# Fitting a nanobody to the surface of a catalase

Let's begin with the surface our nanobody covers on a catalase from Macrococcus. On one side runs a helix with both hydrophobic and polar side chains exposed. Next to it lies a loop carrying a phenylalanine, and beyond that another loop, rich in small and polar residues.

Here is the target: MKDKAFYIIQTIERLAKTAKGGKRAHTKGFNYSGEVKLNVEGQKLLGQYHKAHVRLSDALTTKNHISKLVPLKGMAIRFEGSNPIDLVLVTFPYFPWTKADSIYKIAQYSNAIHDANNIGVKLNLFRYLMKIEEFHKEWKKFILNQPILPTFKVKTYYNLHYFKTSDNQIVRFRTTLKGEMIILQAEIHQQPHPISELPNNYQLVDIGTIQLKEAAKENIEVFDLFQTGSNLTPLADDEIIQLRSELYIISHQRRIAEGIDYDNVIPLDKLD

And here is the starting nanobody: EVQLVESGGGLVQAGGSLRLSCVASGIVIKNKYMAWYRQPPGNERDWVATISLTLTVYADSVKGRFTVSRDNAKNTLYLQMNSLEPEDTATYYCWDDYHKIWGQGTLVTVSS

Folding the sequences together gives this model.
Amino acid sequence: MKDKAFYIIQTIERLAKTAKGGKRAHTKGFNYSGEVKLNVEGQKLLGQYHKAHVRLSDALTTKNHISKLVPLKGMAIRFEGSNPIDLVLVTFPYFPWTKADSIYKIAQYSNAIHDANNIGVKLNLFRYLMKIEEFHKEWKKFILNQPILPTFKVKTYYNLHYFKTSDNQIVRFRTTLKGEMIILQAEIHQQPHPISELPNNYQLVDIGTIQLKEAAKENIEVFDLFQTGSNLTPLADDEIIQLRSELYIISHQRRIAEGIDYDNVIPLDKLD
Amino acid sequence: EVQLVESGGGLVQAGGSLRLSCVASGIVIKNKYMAWYRQPPGNERDWVATISLTLTVYADSVKGRFTVSRDNAKNTLYLQMNSLEPEDTATYYCWDDYHKIWGQGTLVTVSS
């Protein structure tokens, strides 16, 4: 697992290129400060928060074949305070892969596709990649659920993993970026739901907003999925959340070894 | 106020064992990324071990000898150190990455 997780991180870094400082360690992302306004339901679920750090990113590299065929965007939110909450959301409404080895295979095929010099070879490798855990049967659900636009706006972002609250509710969060405002919602479920299935039978509740204010000076590239405050406990009994914990540690240590957090700043009026 | 308080250090002979504790107050450390570092006399601070959720990662110099663990109910991080060597002599610190805060440290001295 550890060697495979390191390979996955190296693949992400390799396929994400940056001109800054000659380093290849950054995914493209944009950081903002935001003002949090939670309604009563939001306060019950999250607690009291007034400020957030928001990162918008491509969850995979823009030159990767996967990102072109799946309009995958990321939104990471850190609710700031003494007990911060990190939420990591993507435009997938559910996560179709259940095995850590599948993510490793996806990385292997992504590298092979990048390196191939023949379009026929690239297409054949891509067809095999699409068969991992039968994703070729599920991809329409992802494409048809999101606008096919190269923008962070008007897309819906979902937590991949669910939480249990201290009063035993099962929840996950979703967001939409409208203009410069993030709309926060929660899905309230009666029972745990596998991350690999499209959820049903839940109540959708508005919980608040985050008004983006200005480009943040601090570049936070890595968010701690297990920094969830006092009320939320991640449901964490699957291979994917264990892999994500491992990826977090490796990515965090590599950023520390590079020694500098660079600002990735776009003024809000120029956000695509 | 956020505080991390290390304890459990002391003098031990080579081959011995110690268990260090880091009690957190003002924050909840359950499940999140936490780390141990050490600073040998006259040297820079070195990473020792990391825990996130249940996953643990160790520096090569301590693998197989040290174990990091966490008691969420007591809001406490532990470092079990076995088969201690004189090169393990250092002040040991726990680290909270979000607040960018160290504890006061606990000195471990390993004699030959």
């Amino acid at each position: 697992m550890k060697d495979k997780a390191f390979y996955i991180i190296q693949t992400i870094e390799r396929l994400a290129k940056t001109a800054k400082g000659g380093k290849r360690a950054h995914t493209k992302g944009f950081n903002y400060s935001g003002e949090v306004k939670l309604n009563v339901e939001g306060q019950k679920l999250l607690g009291q928060y007034h400020k957030a750090h928001v990162r918008l990113s491509d969850a995979l590299t823009t030159k990767n074949h996967i990102s072109k065929l799946v309009p995958l965007k990321g939104m990471a939110i850190r609710f700031e305070g003494s007990n911060p909450i990190d939420l990591v959301l993507v435009t997938f409404p559910y996560f179709p892969w259940t095995k850590a080895d599948s993510i490793y295979k996806i990385a292997q095929y992504s590298n092979a596709i990048h390196d191939a010099n023949n379009i026929g070879v690239k297409l054949n490798l891509f067809r095999y990649l699409m068969k991992i855990e039968e994703f070729h049967k599920e991809w329409k659900k992802f494409i048809l659920n999101q606008p096919i636009l190269p923008t962070f706006k008007v897309k819906t972002y979902y937590n991949l993993h669910y939480f249990k609250t201290s009063d035993n509710q099962i929840v996950r969060f979703r967001t939409t970026l409208k203009g410069e405002m993030i709309i926060l919602q929660a899905e309230i479920h009666q029972q745990p739901h596998p991350i690999s299935e499209l959820p049903n039978n839940y109540q959708l509740v508005d919980i608040g907003t985050i008004q983006l204010k200005e480009a943040a000076k601090e570049n936070i590239e890595v968010f701690d999925l297990f920094q969830t405050g006092s009320n939320l406990t991640p449901l964490a009994d699957d291979e994917i959340i264990q892999l994500r914990s491992e990826l977090y540690i490796i990515s965090h240590q590599r950023r520390i070894a590079e020694g500098i957090d660079y600002d990735n700043v776009i003024p809000l009026d120029k956000l695509d | 106020e956020v505080q991390l308080v290390e304890s459990g250090g002391g003098l031990v002979q080579a081959g011995g064992s110690l268990r260090l504790s880091c009690v957190a107050s003002g924050i909840v450390i359950k499940n999140k990324y936490m780390a141990w570092y050490r600073q040998p006399p006259g040297n820079e601070r070195d990473w020792v071990a990391t825990i996130s959720l249940t996953l643990t990662v160790y520096a090569d110099s301590v693998k197989g000898r040290f174990t990091v663990s966490r008691d969420n109910a007591k809001n406490t991080l532990y470092l079990q150190m076995n088969s201690l060597e004189p090169e393990d002599t250092a002040t040991y610190y726990c680290w909270d990455d979000y607040h960018k805060i160290w504890g006061q440290g606990t000195l471990v001295t390993v004699s030959s």

We number residues sequentially along each chain, without an antibody numbering scheme. Every structure and outcome we discuss is computed, and no affinity has been measured. Each mutant carries one replacement and is compared with the working design, meaning the best one so far.

## Y98D

We start in CDR3 with Y98D, which is predicted to be very harmful. The tyrosine rests against target residues R78, P84 and Q227; with aspartate, the nanobody cannot be placed reliably. An acid near an arginine may look attractive, but it apparently cannot stand in for a broad ring.

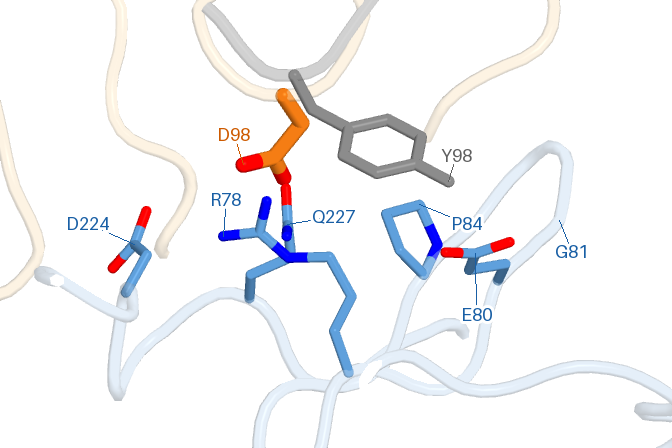
Y98D is laid onto the earlier design's pose, with the old side chain gray, the new one orange, and target residues including R78, P84 and Q227 blue. Only one of the repeated predictions is pictured each time, with dashes for its possible hydrogen bonds; the text follows the consensus of the predictions, so the two can differ.

## L53I

In CDR2, L53I is expected to reduce affinity sharply. Leucine lies against the target's F226 and A236, whereas the isoleucine mutant finds no convincing binding arrangement. Both side chains are hydrophobic and equal in size, so the likely trouble is shape: isoleucine branches closer to the backbone.

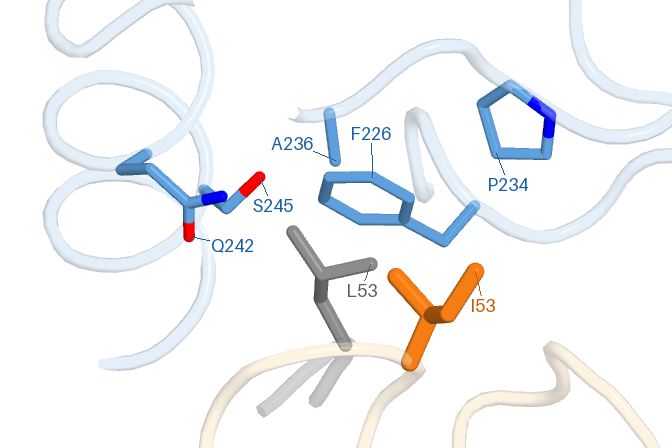
L53I appears beside target residues F226, P234 and A236.

## L55S

Two positions along, L55S is predicted to be helpful. Leucine leans on E246 and I249 of the target helix. Serine still touches both, reaches S245 too, and hydrogen-bonds to S245 and E246. A small hydroxyl group seems to suit this polar part of the helix, and we carry it forward.

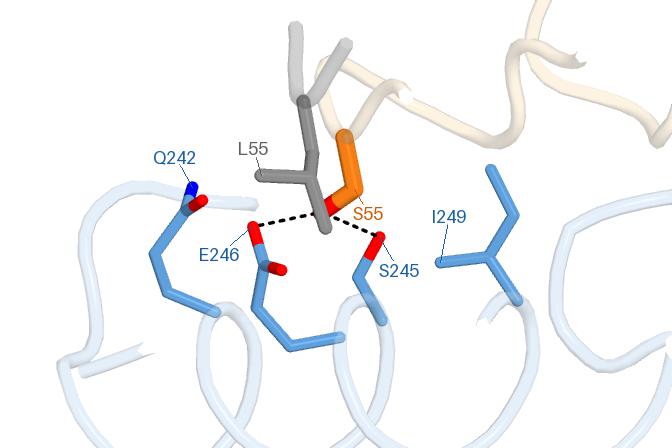
L55S is shown with target residues S245, E246 and I249.

## H99S

Back in CDR3, we expect H99S to reduce affinity greatly. Histidine hydrogen-bonds to the backbone of target S82, and with serine the modelled complex becomes uncertain. Serine can make hydrogen bonds, but it is probably too short to make this one.

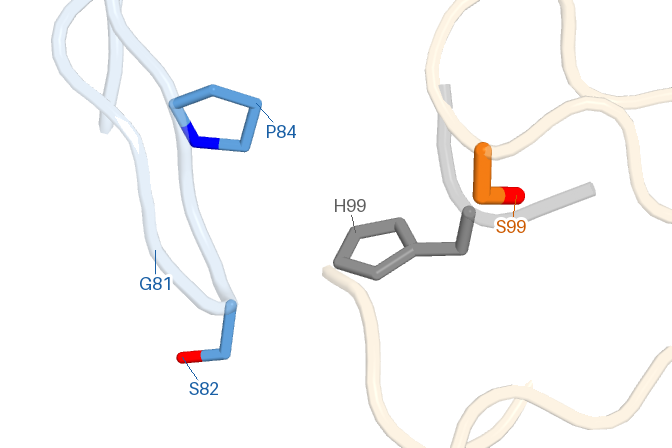
H99S sits alongside target residues G81, S82 and P84.

## N31L

Now to CDR1, where N31L is predicted to be severely harmful. Asparagine only grazes the target's F226, T233 and P234, yet leucine leaves us without a trustworthy placement. Such light contacts don't explain the result.

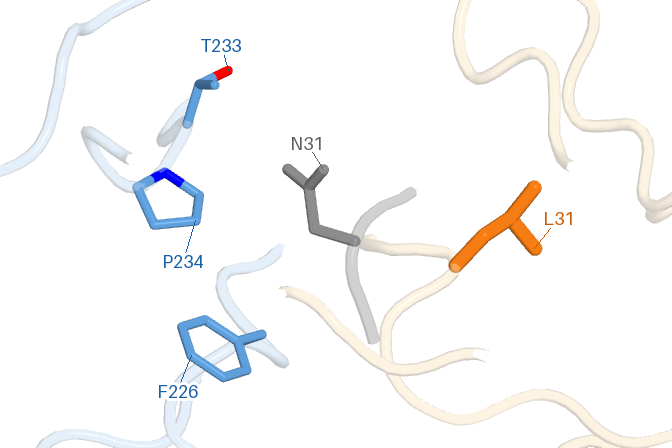
N31L is overlaid on the earlier design's pose near target residues F226, T233 and P234.

## I27L

I27L, also in CDR1, is expected to enhance affinity. Isoleucine brushes target S82 and N83, and leucine adds only a light touch on P84. The clearer changes lie elsewhere: binder V2 now meets target S82, and binder Y98 both contacts and hydrogen-bonds to target E80. The benefit may therefore be indirect. L27 joins S55 in the working design.

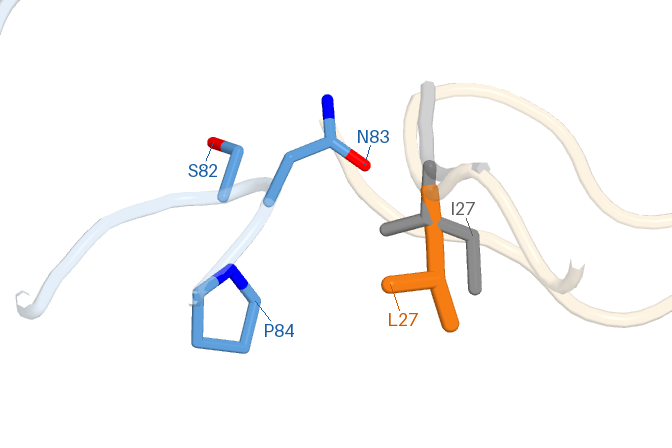
I27L is drawn with target residues S82, N83 and P84.

## V57L

The prediction for V57L in CDR2 is that it is helpful. Valine reaches only I249 on the target helix, while leucine extends to I250 and Q253 as well. There is a price: binder S52 loses its backbone hydrogen bond to target S245, and binder L53 slips away from target A236 and S245. Broader coverage of the helix presumably outweighs that, and we keep L57.

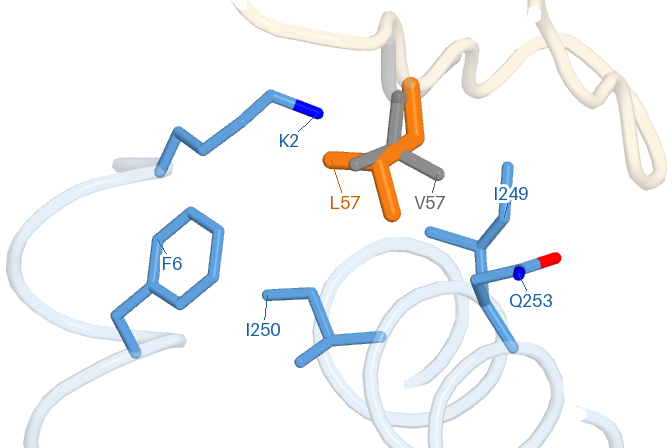
V57L faces target residues I249, I250 and Q253.

## D97N

In CDR3, D97N is predicted to be harmless, with no clear gain. Aspartate hydrogen-bonds to target H252 and rests on I256. Asparagine keeps only the I256 contact, while binder S55 picks up contact with target E246. Neither the charge nor that hydrogen bond appears essential. The working design retains D97.

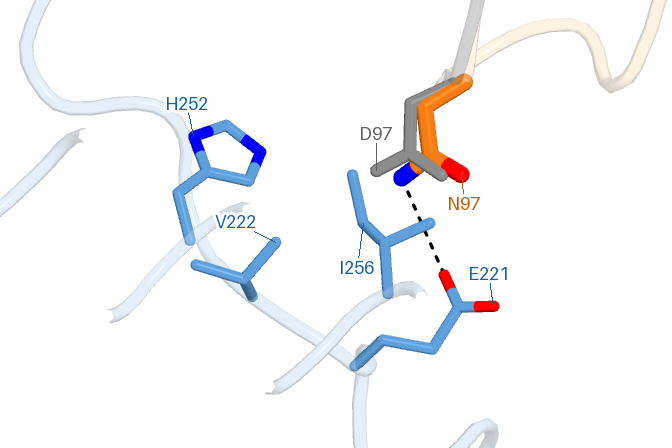
D97N is shown near target residues H252 and I256.

## Y98W

Next door, Y98W is expected to reduce affinity. Tryptophan preserves the tyrosine's contacts with target R78 and P84 and its hydrogen bond to the G81 backbone. However, it neither touches nor hydrogen-bonds to target E80, and gains along the helix by binder Y33 and S55 don't make up the difference. Taken with Y98D, this suggests that an aromatic ring does much of the job and tyrosine's hydroxyl completes the fit.

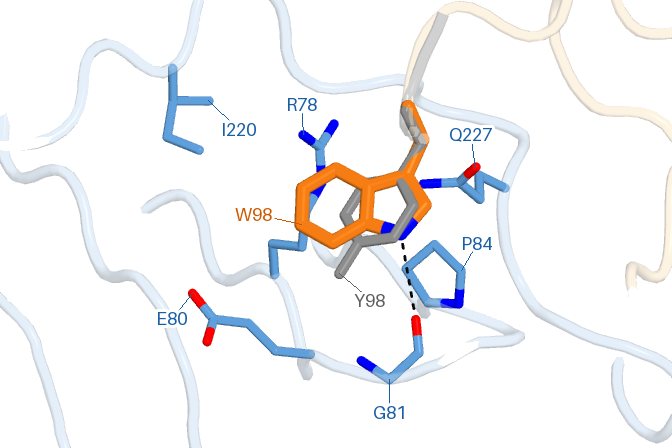
Y98W appears among target residues R78, E80, G81 and P84.

## L53D

Returning to CDR2, we find L53D predicted to be very harmful. Aspartate still touches target F226, as leucine does, but binder V28 and Y98 lose their packing against target S230 and E80, respectively. Holding a charge against a phenyl ring is probably costly. Remember isoleucine, too: this position seems to need both leucine's shape and its hydrophobicity.

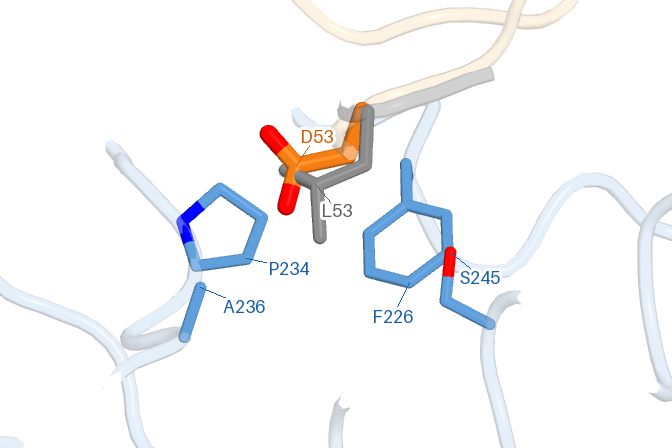
L53D is drawn beside target residues F226, A236 and S245.

## S55V

S55V, in the same loop, is expected to reduce affinity. Valine fits against target S245, E246 and I249, but gives up serine's hydrogen bonds to S245 and E246. Since leucine and valine both trail serine here, the hydroxyl is the likely advantage.

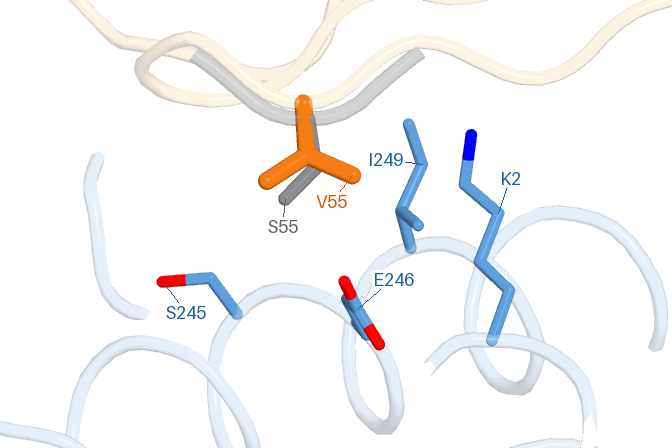
S55V lies next to target residues S245, E246 and I249.

## N31V

With N31V in CDR1, the expected reduction in affinity is large. Valine settles against target F226 and P234, which asparagine merely skims. Meanwhile, binder D97 loses contact with target I256, and binder Y98 lets go of target E80. Both hydrophobic replacements fare badly, so perhaps asparagine supports a loop shape on which the wider interface depends.

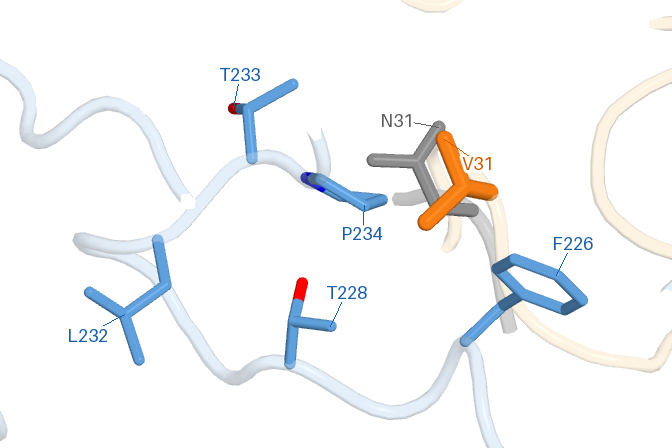
N31V is shown with target residues F226, T233 and P234.

## V28E

V28E, also in CDR1, is predicted to leave affinity about unchanged. Glutamate keeps valine's backbone hydrogen bond to target N83 and its contacts with N83 and S230. It adds a hydrogen bond to S230, but binder K30 loses its own to target T233 while settling against S230. These changes may simply cancel, and we stay with V28.

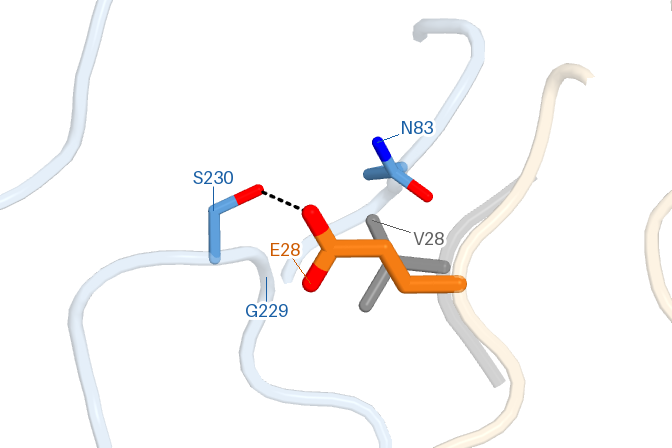
V28E appears beside target residues N83, G229 and S230.

## D97G

In CDR3, D97G is predicted to be harmful. Glycine has no lasting contact with the target, giving up aspartate's hold on both H252 and I256, although binder W95 now touches I256. Because asparagine is tolerated without the H252 bond, the cost more plausibly comes from lost packing or a floppier loop.

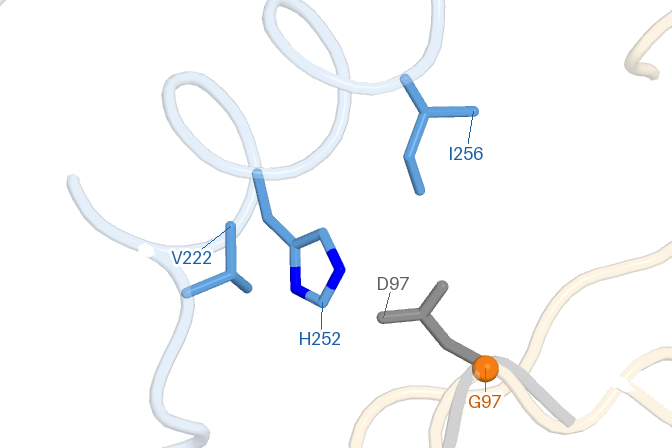
D97G is drawn with target residues V222, H252 and I256.

## S52F

We expect S52F in CDR2 to reduce affinity substantially. Serine touches just I249 on the target; phenylalanine also reaches D224, F226, S245 and Y248. Binder Y33 gains helix contacts, but binder K32 loses its packing against target Q227, binder D97 trades packing on target I256 for H252, and binder Y98 loses its hydrogen bond to target E80. The bulky ring probably shifts how the nanobody sits.

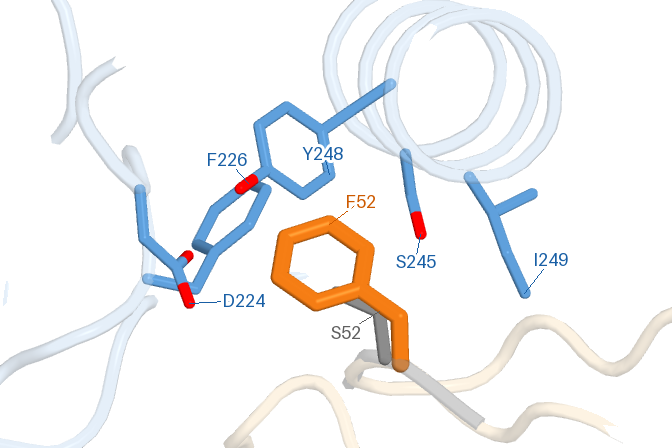
S52F sits among target residues D224, F226, S245, Y248 and I249.

## K32T

K32T in CDR1 is predicted to be highly harmful. Lysine lies along target Q227 and hydrogen-bonds to it; threonine keeps the contact without the bond. Binder N31 and Y33 gain contacts, but binder D97 parts from target I256, and binder Y98 from target E80. Lysine's long reach may help keep the interface aligned.

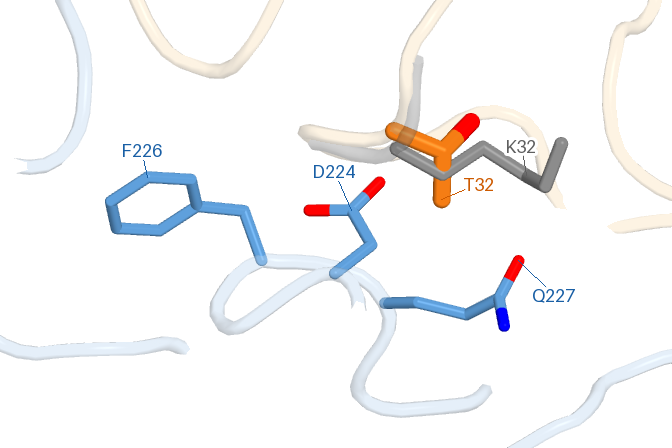
K32T is shown near target residues D224, F226 and Q227.

## I27L + L55S + V57L

Our best design combines I27L + L55S + V57L. Together these replacements are expected to enhance affinity greatly over the start, and the interface is modelled with confidence.

Here is its sequence: EVQLVESGGGLVQAGGSLRLSCVASGLVIKNKYMAWYRQPPGNERDWVATISLTSTLYADSVKGRFTVSRDNAKNTLYLQMNSLEPEDTATYYCWDDYHKIWGQGTLVTVSS

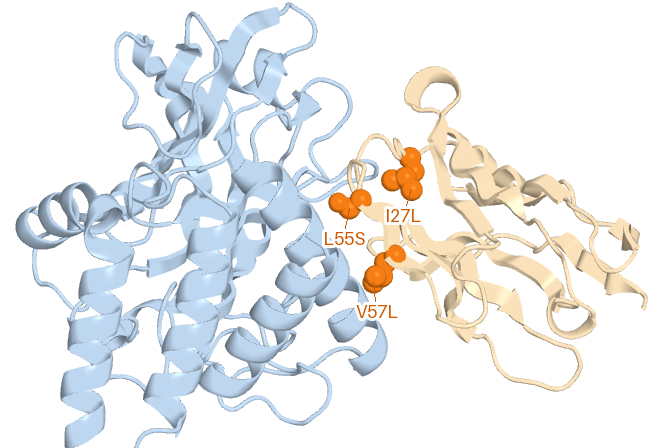
The whole final complex shows the target in pale blue and the nanobody in pale orange, with the side chains of I27L + L55S + V57L as orange spheres.

So what does this target want from a binder? Along its helix, the predictions favor a small hydroxyl side chain at binder position 55, facing target S245 and E246, and leucine at binder position 57, covering target I249, I250 and Q253. Binder position 97 does best with a side chain that reaches target I256, whether aspartate or asparagine. Binder Y33, W47 and T50 also line this helix, though their alternatives are untested.

At the target's loops, the predictions favor binder L53 against target F226, binder K32 bonding to target Q227, binder Y98 engaging target R78, E80 and P84, and binder H99 reaching the backbone of target S82. In CDR1, they prefer leucine at 27 and asparagine at 31 despite little direct contact, while position 28 accepts valine or glutamate.

On the binder, they argue against a bulky ring at 52, isoleucine or aspartate at 53, hydrophobic side chains at 31 or 55, shortening at 32 or 99, glycine at 97, and aspartate or tryptophan at 98. Extra contact at one position is not enough on its own: the predictions favor replacements that also leave CDR3's hold on the target intact.